The target is a phage integrase family protein from Variovorax.

Target sequence: MTLPKLLGKKLKDDEVLQLLEDCQAGPVTYEFDRLHEGTPDSYWLEAADEGFAIRFDEQQTLKTIHCYVVPVDGFSAVDAGLLGVPLYATRDEVQHASTDMGLRVVTGDADIPALRLQTAWARVEAEDFWTHYEFRAGVLCMVNLSLPRR

Starting nanobody, numbered sequentially along the chain: QVQLVESGGGLVQAGGSLRLSCAASGRLFGRIIIGWYRQAPGKQRELVAAISSFGEIGYGDFVKGRFTISRGNAKNTVYLQMNSLSVEDTAVYYCAAFDFSSERSSRLSVDDYDYWGQGTQVTVSS

Predicted structure:
Amino acid sequence: MTLPKLLGKKLKDDEVLQLLEDCQAGPVTYEFDRLHEGTPDSYWLEAADEGFAIRFDEQQTLKTIHCYVVPVDGFSAVDAGLLGVPLYATRDEVQHASTDMGLRVVTGDADIPALRLQTAWARVEAEDFWTHYEFRAGVLCMVNLSLPRR
Amino acid sequence: QVQLVESGGGLVQAGGSLRLSCAASGRLFGRIIIGWYRQAPGKQRELVAAISSFGEIGYGDFVKGRFTISRGNAKNTVYLQMNSLSVEDTAVYYCAAFDFSSERSSRLSVDDYDYWGQGTQVTVSS
Repeated sequence: MTLPKLLGKKLKDDEVLQLLEDCQAGPVTYEFDRLHEGTPDSYWLEAADEGFAIRFDEQQTLKTIHCYVVPVDGFSAVDAGLLGVPLYATRDEVQHASTDMGLRVVTGDADIPALRLQTAWARVEAEDFWTHYEFRAGVLCMVNLSLPRR
Repeated sequence: QVQLVESGGGLVQAGGSLRLSCAASGRLFGRIIIGWYRQAPGKQRELVAAISSFGEIGYGDFVKGRFTISRGNAKNTVYLQMNSLSVEDTAVYYCAAFDFSSERSSRLSVDDYDYWGQGTQVTVSS
């Protein structure tokens, strides 16, 4: 079982519950709209030792998996065997490999003057899920898996 | 979805110290930049300090080693230790957060931050 297969499942589905047991994940926590800004409620699960965190929407549907490629914030790096998508060293590699497989790739950059930092990202749009690759100062640091949007 | 609450402001004599805290009630997932900004009356909001989950730290030029930004370990809290305060440091201090998951193609400026606290007043008397 790999992480992309969990997208769209419910929190109480057997595959999700099995993951919680296998990863000794932390408790599911509930986050609500305290400021009444119209943002939907969310449920979160953190598997820090396994290098990922999961967001469920207000219907407890698994929408997003955040995977750390490098250790950060108390998270280990995610195991490549669990991740379920290729790792790349550069954004150009993401674009080349993904377009060779016939997948649409969207890219962007950000300049963060407060940290003297430039970032780059590429989102690979497969039919059943999207993969966002995040590069900071040229180094792959995160991979996010999500259900397609619209 | 991050909610930010500042605390620790107040009145202090020149040469003194204050420690500001920013408590986040949402999730911090390695893609959050938290910054301290300040605004004095009649002036534009300016960077004081920023810290990322990856350990990148930046300071505004006026800080000159007097202030230190840090994060609590397993806590969703960011601190700003302010030493050697002068009258020119009197301002409202704001905590702000930027979430990289929003997939942007732009230069990040003060207007691009997703979340802002309500601010805490710091007043330095001579």

All structures and binding effects described here are computed, and none has been measured.

The first round pairs E56Y with G58W in CDR2 and is predicted to diminish binding sharply. It removes Glu56's salt bridge to target Arg136 and puts a bulky ring where glycine grazed target Ala114 and Leu115. No reliable pose emerges, so either substitution could be responsible. The starting design remains the baseline.

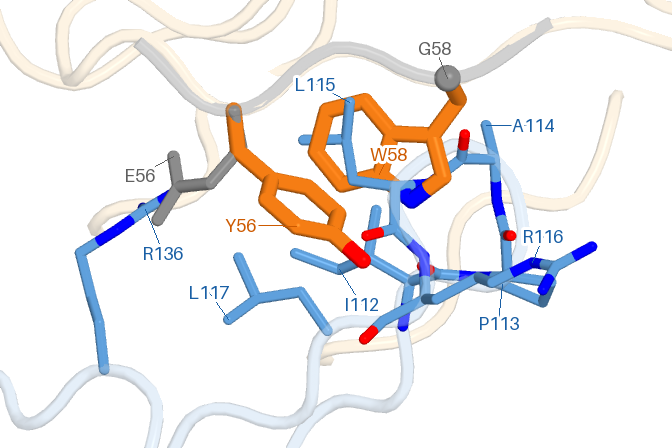
E56Y and G58W overlaid on the earlier pose near target Leu115 and Arg136, with old side chains gray, new ones orange and target residues blue. Dashes in these pictures mark polar contacts in a single prediction; only those that persist from model to model count as bonds in the text.

Next, S53K with F54L in CDR2 is disfavored by the calculation. Lys53 turns a hydrogen bond with target Asp73 into a salt bridge, but Leu54 loses phenylalanine's contacts with target Val70 and Met142. The lost hydrophobic packing may outweigh the new charge pair.

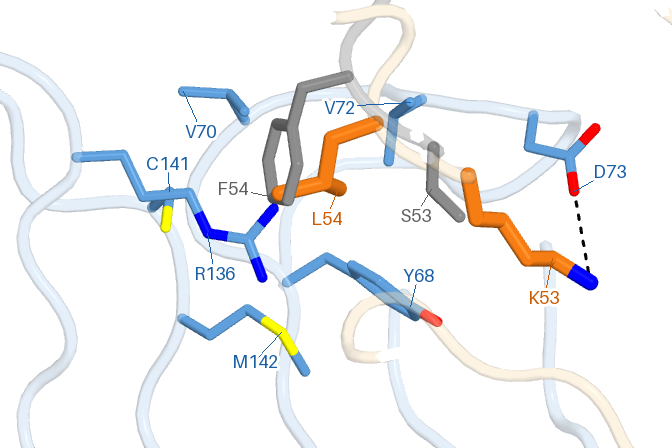
S53K and F54L beside target Val70, Asp73 and Met142.

Combining I57T in CDR2 with R107K in CDR3 leaves predicted affinity about level. Both positions are peripheral: residue 57 still brushes target Leu115, and residue 107 gives up only a glancing contact with target Pro113. Neither substitution is kept.

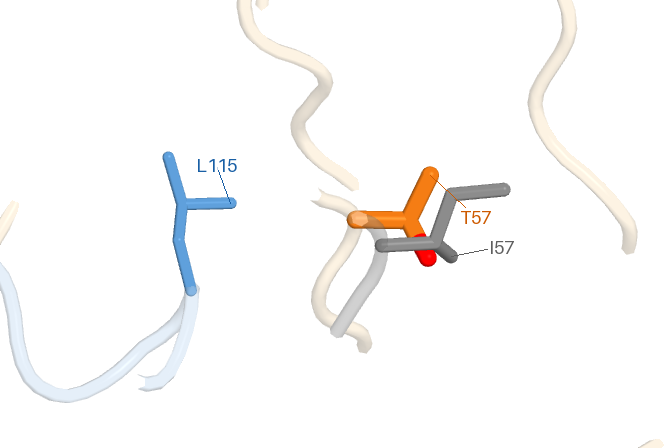
I57T beside target Leu115.

F29H in CDR1 is computed to be neutral and is set aside. Histidine loses target Ala53 but still lies against target Trp44 and Glu46, suggesting that another flat ring can serve here.

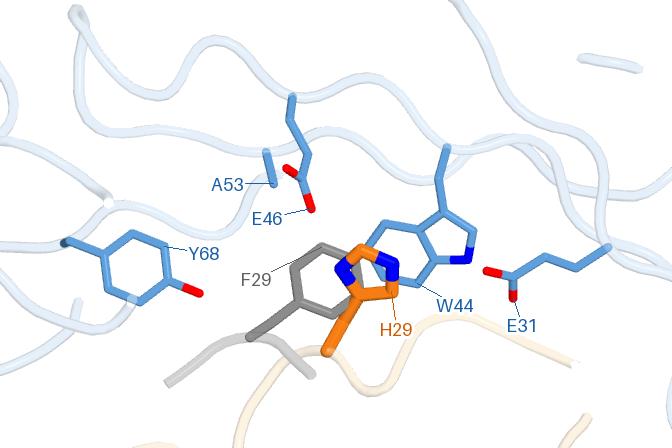
F29H near target Trp44, Glu46 and Ala53.

S102P in CDR3 is predicted to boost binding and joins the baseline. Serine had no lasting contact, whereas proline rests against target Glu134 and its backbone hydrogen-bonds to target Thr119. Proline restricts backbone rotation, so it may hold the loop in a shape that fits this surface.

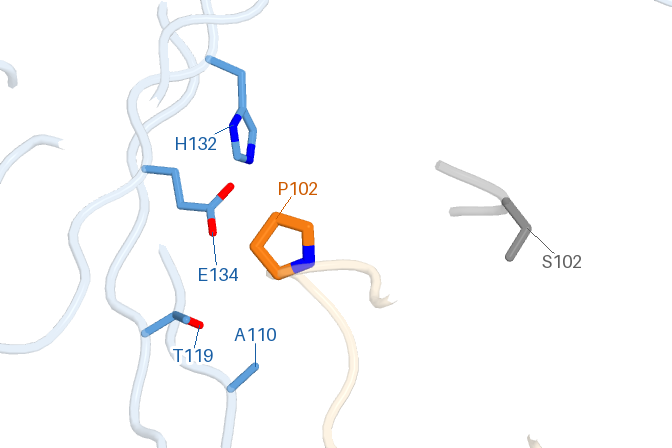
S102P near target Thr119 and Glu134, with the old binder overlaid on the new pose.

I57T returns with D111E in CDR3, and predicted affinity hardly moves. Residue 57 still skims target Ala114 and Leu115, while neither acid at binder position 111 engages the target steadily. The baseline stands.

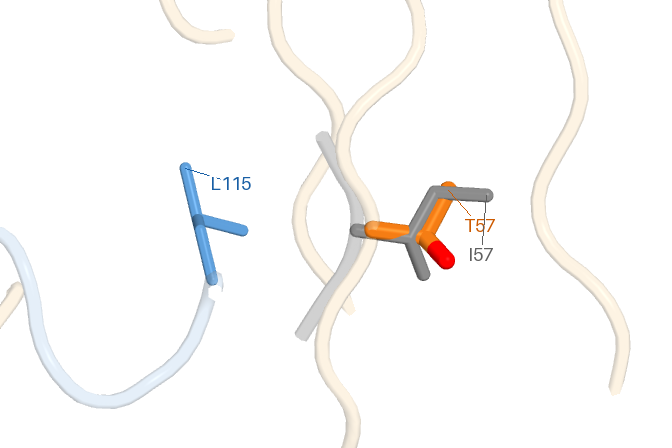
I57T next to target Leu115.

R27E in CDR1 with D114T in CDR3 is strongly disfavored by the calculation. Reversing the charge at 27 removes a salt bridge to target Glu31 and places an acid near target Glu46, where repulsion is likely. Thr114 loses a faint contact with target Leu35. The pose shifts, and CDR3 loses its hold on target Thr119.

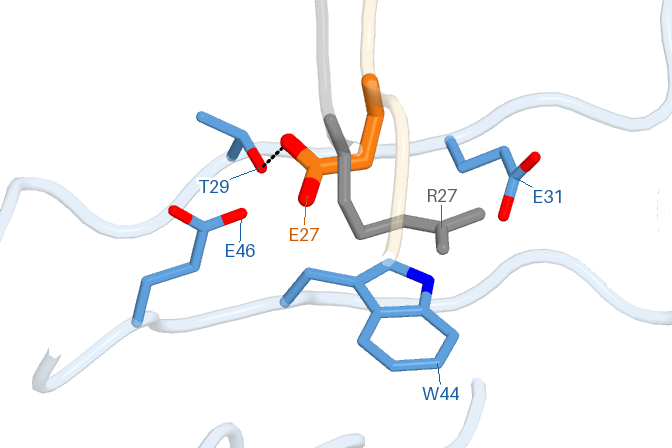
R27E among target Glu31, Trp44 and Glu46.

With I57T and the CDR3 substitution S106L, predicted affinity decreases. Residue 106 keeps its backbone hydrogen bond to target Asp111, but the binder's Phe100 and Pro102 lose contact with target Thr119. Because the peripheral I57T appeared in two neutral rounds, leucine is the likelier cause.

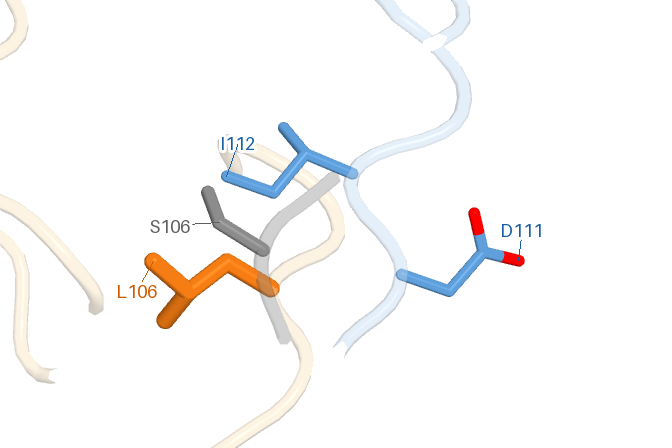
S106L beside target Asp111 and Ile112.

On its own, G58R is computed to be highly unfavorable. Arginine presses against target Ala114 and Leu115, which glycine only grazed, but the binder shifts and loses CDR3 contacts with target Thr119, Trp121 and Glu134. There seems to be little room here, which would also fit the earlier G58W result.

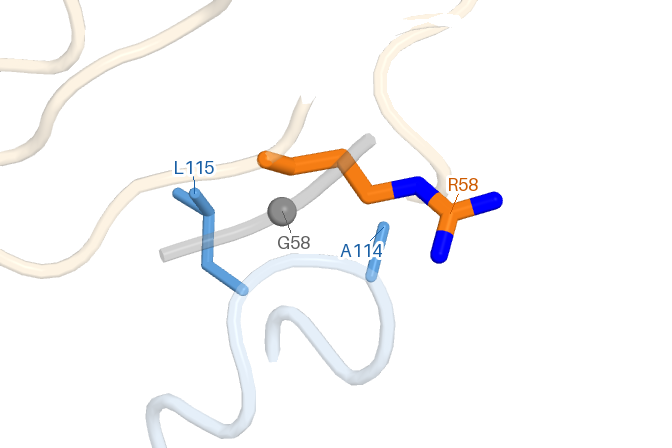
G58R beside target Ala114 and Leu115.

Predicted affinity decreases steeply with S52D in CDR2. Serine lightly touched target Leu115 and Arg136. Aspartate forms a salt bridge to that arginine, but the binder's Glu56 loses its own bridge to it, along with packing against target Leu117. The two acids appear to compete for one partner.

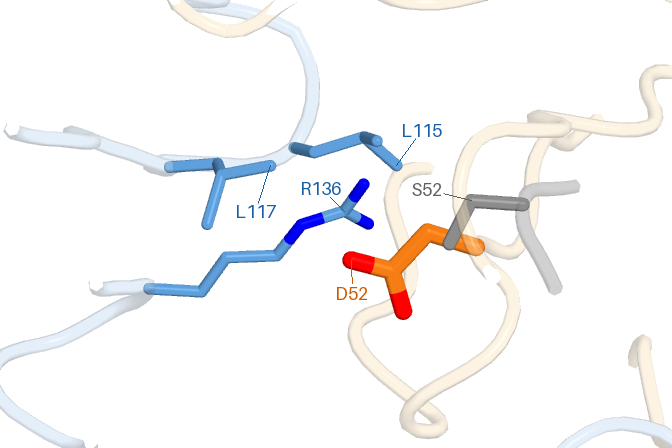
S52D near target Leu115, Leu117 and Arg136.

The calculation favors I57S in CDR2 with F100W in CDR3, and both enter the baseline. Tryptophan retains phenylalanine's contacts with target Ile112 and Thr119 and also reaches target Leu117. Since Ser57 stays peripheral, broader hydrophobic coverage by the larger ring is a plausible explanation, although neither substitution is tested alone.

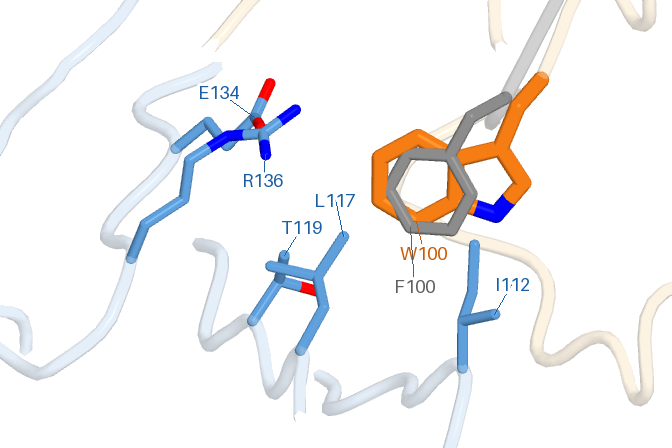
F100W among target Ile112, Leu117 and Thr119.

Pairing F29H with S106V makes little computed difference, and neither is adopted. His29 exchanges packing against target Ala53 and Phe75 for hydrogen bonds to target Glu31 and Glu46, apparently an even trade. Val106 preserves serine's backbone bond to target Asp111 and its contact with target Ile112.

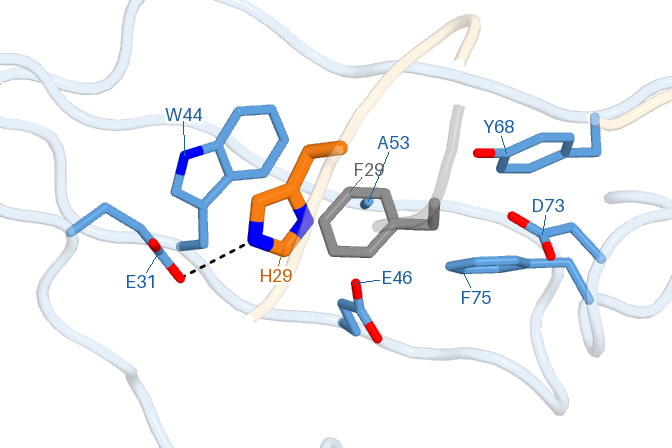
F29H near target Glu31, Trp44, Glu46 and Phe75.

R31D in CDR1, again with S106V, leaves predicted binding essentially unchanged. Arg31 formed a salt bridge with target Glu134 and lay against target Met142. Aspartate faces a like charge in Glu134 but pairs with target Arg136, which may compensate. The baseline is retained.

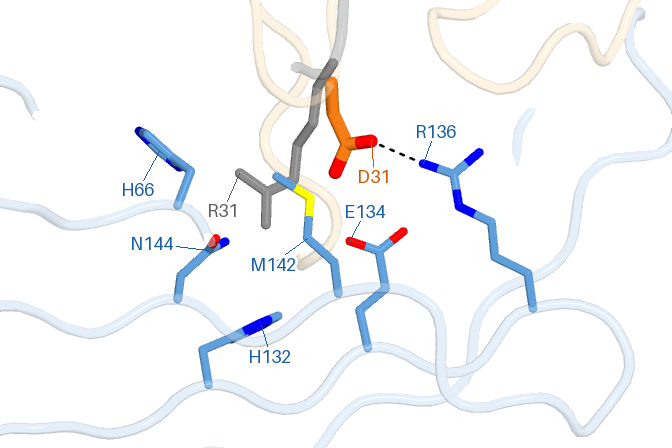
R31D near target Glu134, Arg136 and Met142.

Together, P102L and R104M in CDR3 are predicted to diminish binding greatly. Leu102 loses proline's contacts with target Thr119 and Glu134, and Met104 loses arginine's slight touch on target Ala110. The pose moves, and the binder's Trp100 leaves target Leu117. This fits a shaping role for proline, though R104M may contribute.

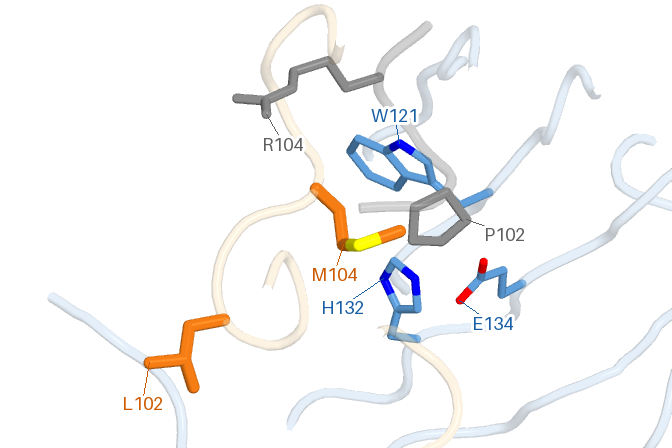
P102L and R104M near target Trp121, His132 and Glu134, with the old binder overlaid on the new pose.

I33V in CDR1 is computed to be unfavorable. Valine, one carbon smaller, still meets target Leu115, while the binder's Ser106 loses contact with target Ile112. Packing around this hydrophobic patch may loosen, but the contacts offer only a partial explanation.

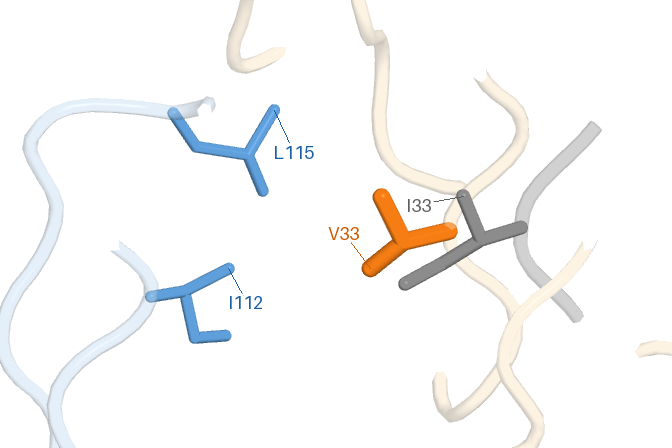
I33V beside target Ile112 and Leu115.

I33L with W100R is heavily disfavored by the calculation. Leu33 maintains contact with target Leu115, but Arg100 abandons tryptophan's packing against target Ile112, Leu117 and Thr119. It pairs instead with target Glu134, close to the like charge of target Arg136, and the pose shifts. A salt bridge is probably a poor replacement for that aromatic surface, though I33L may share the cost.

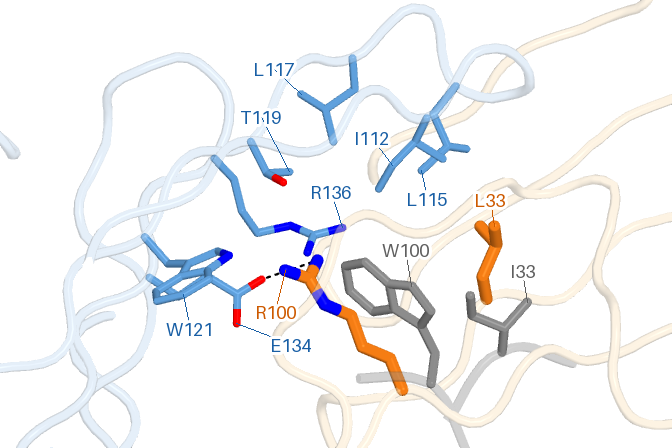
I33L and W100R near target Leu115, Leu117, Glu134 and Arg136.

The best design carries I57S, F100W and S102P. Its predicted binding is far better than that of the starting nanobody, and its interface is modelled with moderate confidence.

Final sequence: QVQLVESGGGLVQAGGSLRLSCAASGRLFGRIIIGWYRQAPGKQRELVAAISSFGESGYGDFVKGRFTISRGNAKNTVYLQMNSLSVEDTAVYYCAAFDWSPERSSRLSVDDYDYWGQGTQVTVSS

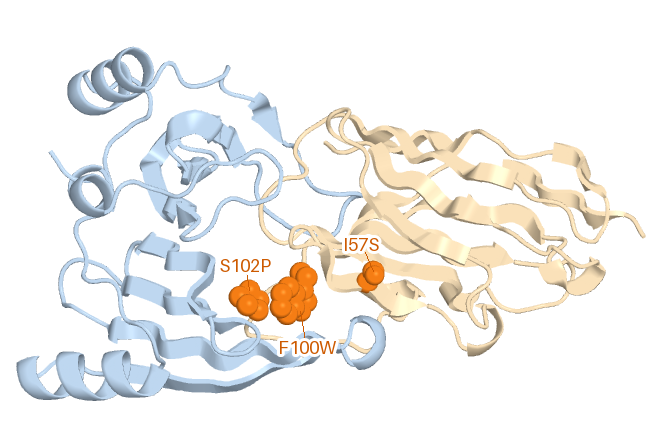
The final complex, with the target pale blue, the binder pale orange and the side chains that differ from the start as orange spheres.

Against this target, the predictions favor a binder that covers two largely hydrophobic patches. A large aromatic residue at binder position 100, together with isoleucine at 33, suits the patch formed by target Ile112, Leu115 and Leu117. Phenylalanine at 54 appears to suit the one around target Val70, Val72 and Met142. In CDR3, proline is favored at 102, against target Thr119 and Glu134. The binder's Glu103 pairs with target Arg123, though it is never varied, and Ser106 bonds to the backbone of target Asp111.

The predictions also favor keeping the binder's Arg27 near target Glu31 and Glu46, and its Glu56 paired with target Arg136. Binder positions 29, 31 and 57 look more forgiving, and 106 seems to accept valine more readily than leucine. The calculations argue against bulk at 58, an acid at 27 or 52, a smaller side chain at 33 or 54, and a positive charge at 100, bearing in mind that several of these were tried only in pairs. Above all, they disfavor adding a salt bridge or packing contact at the expense of those already holding the loops in place.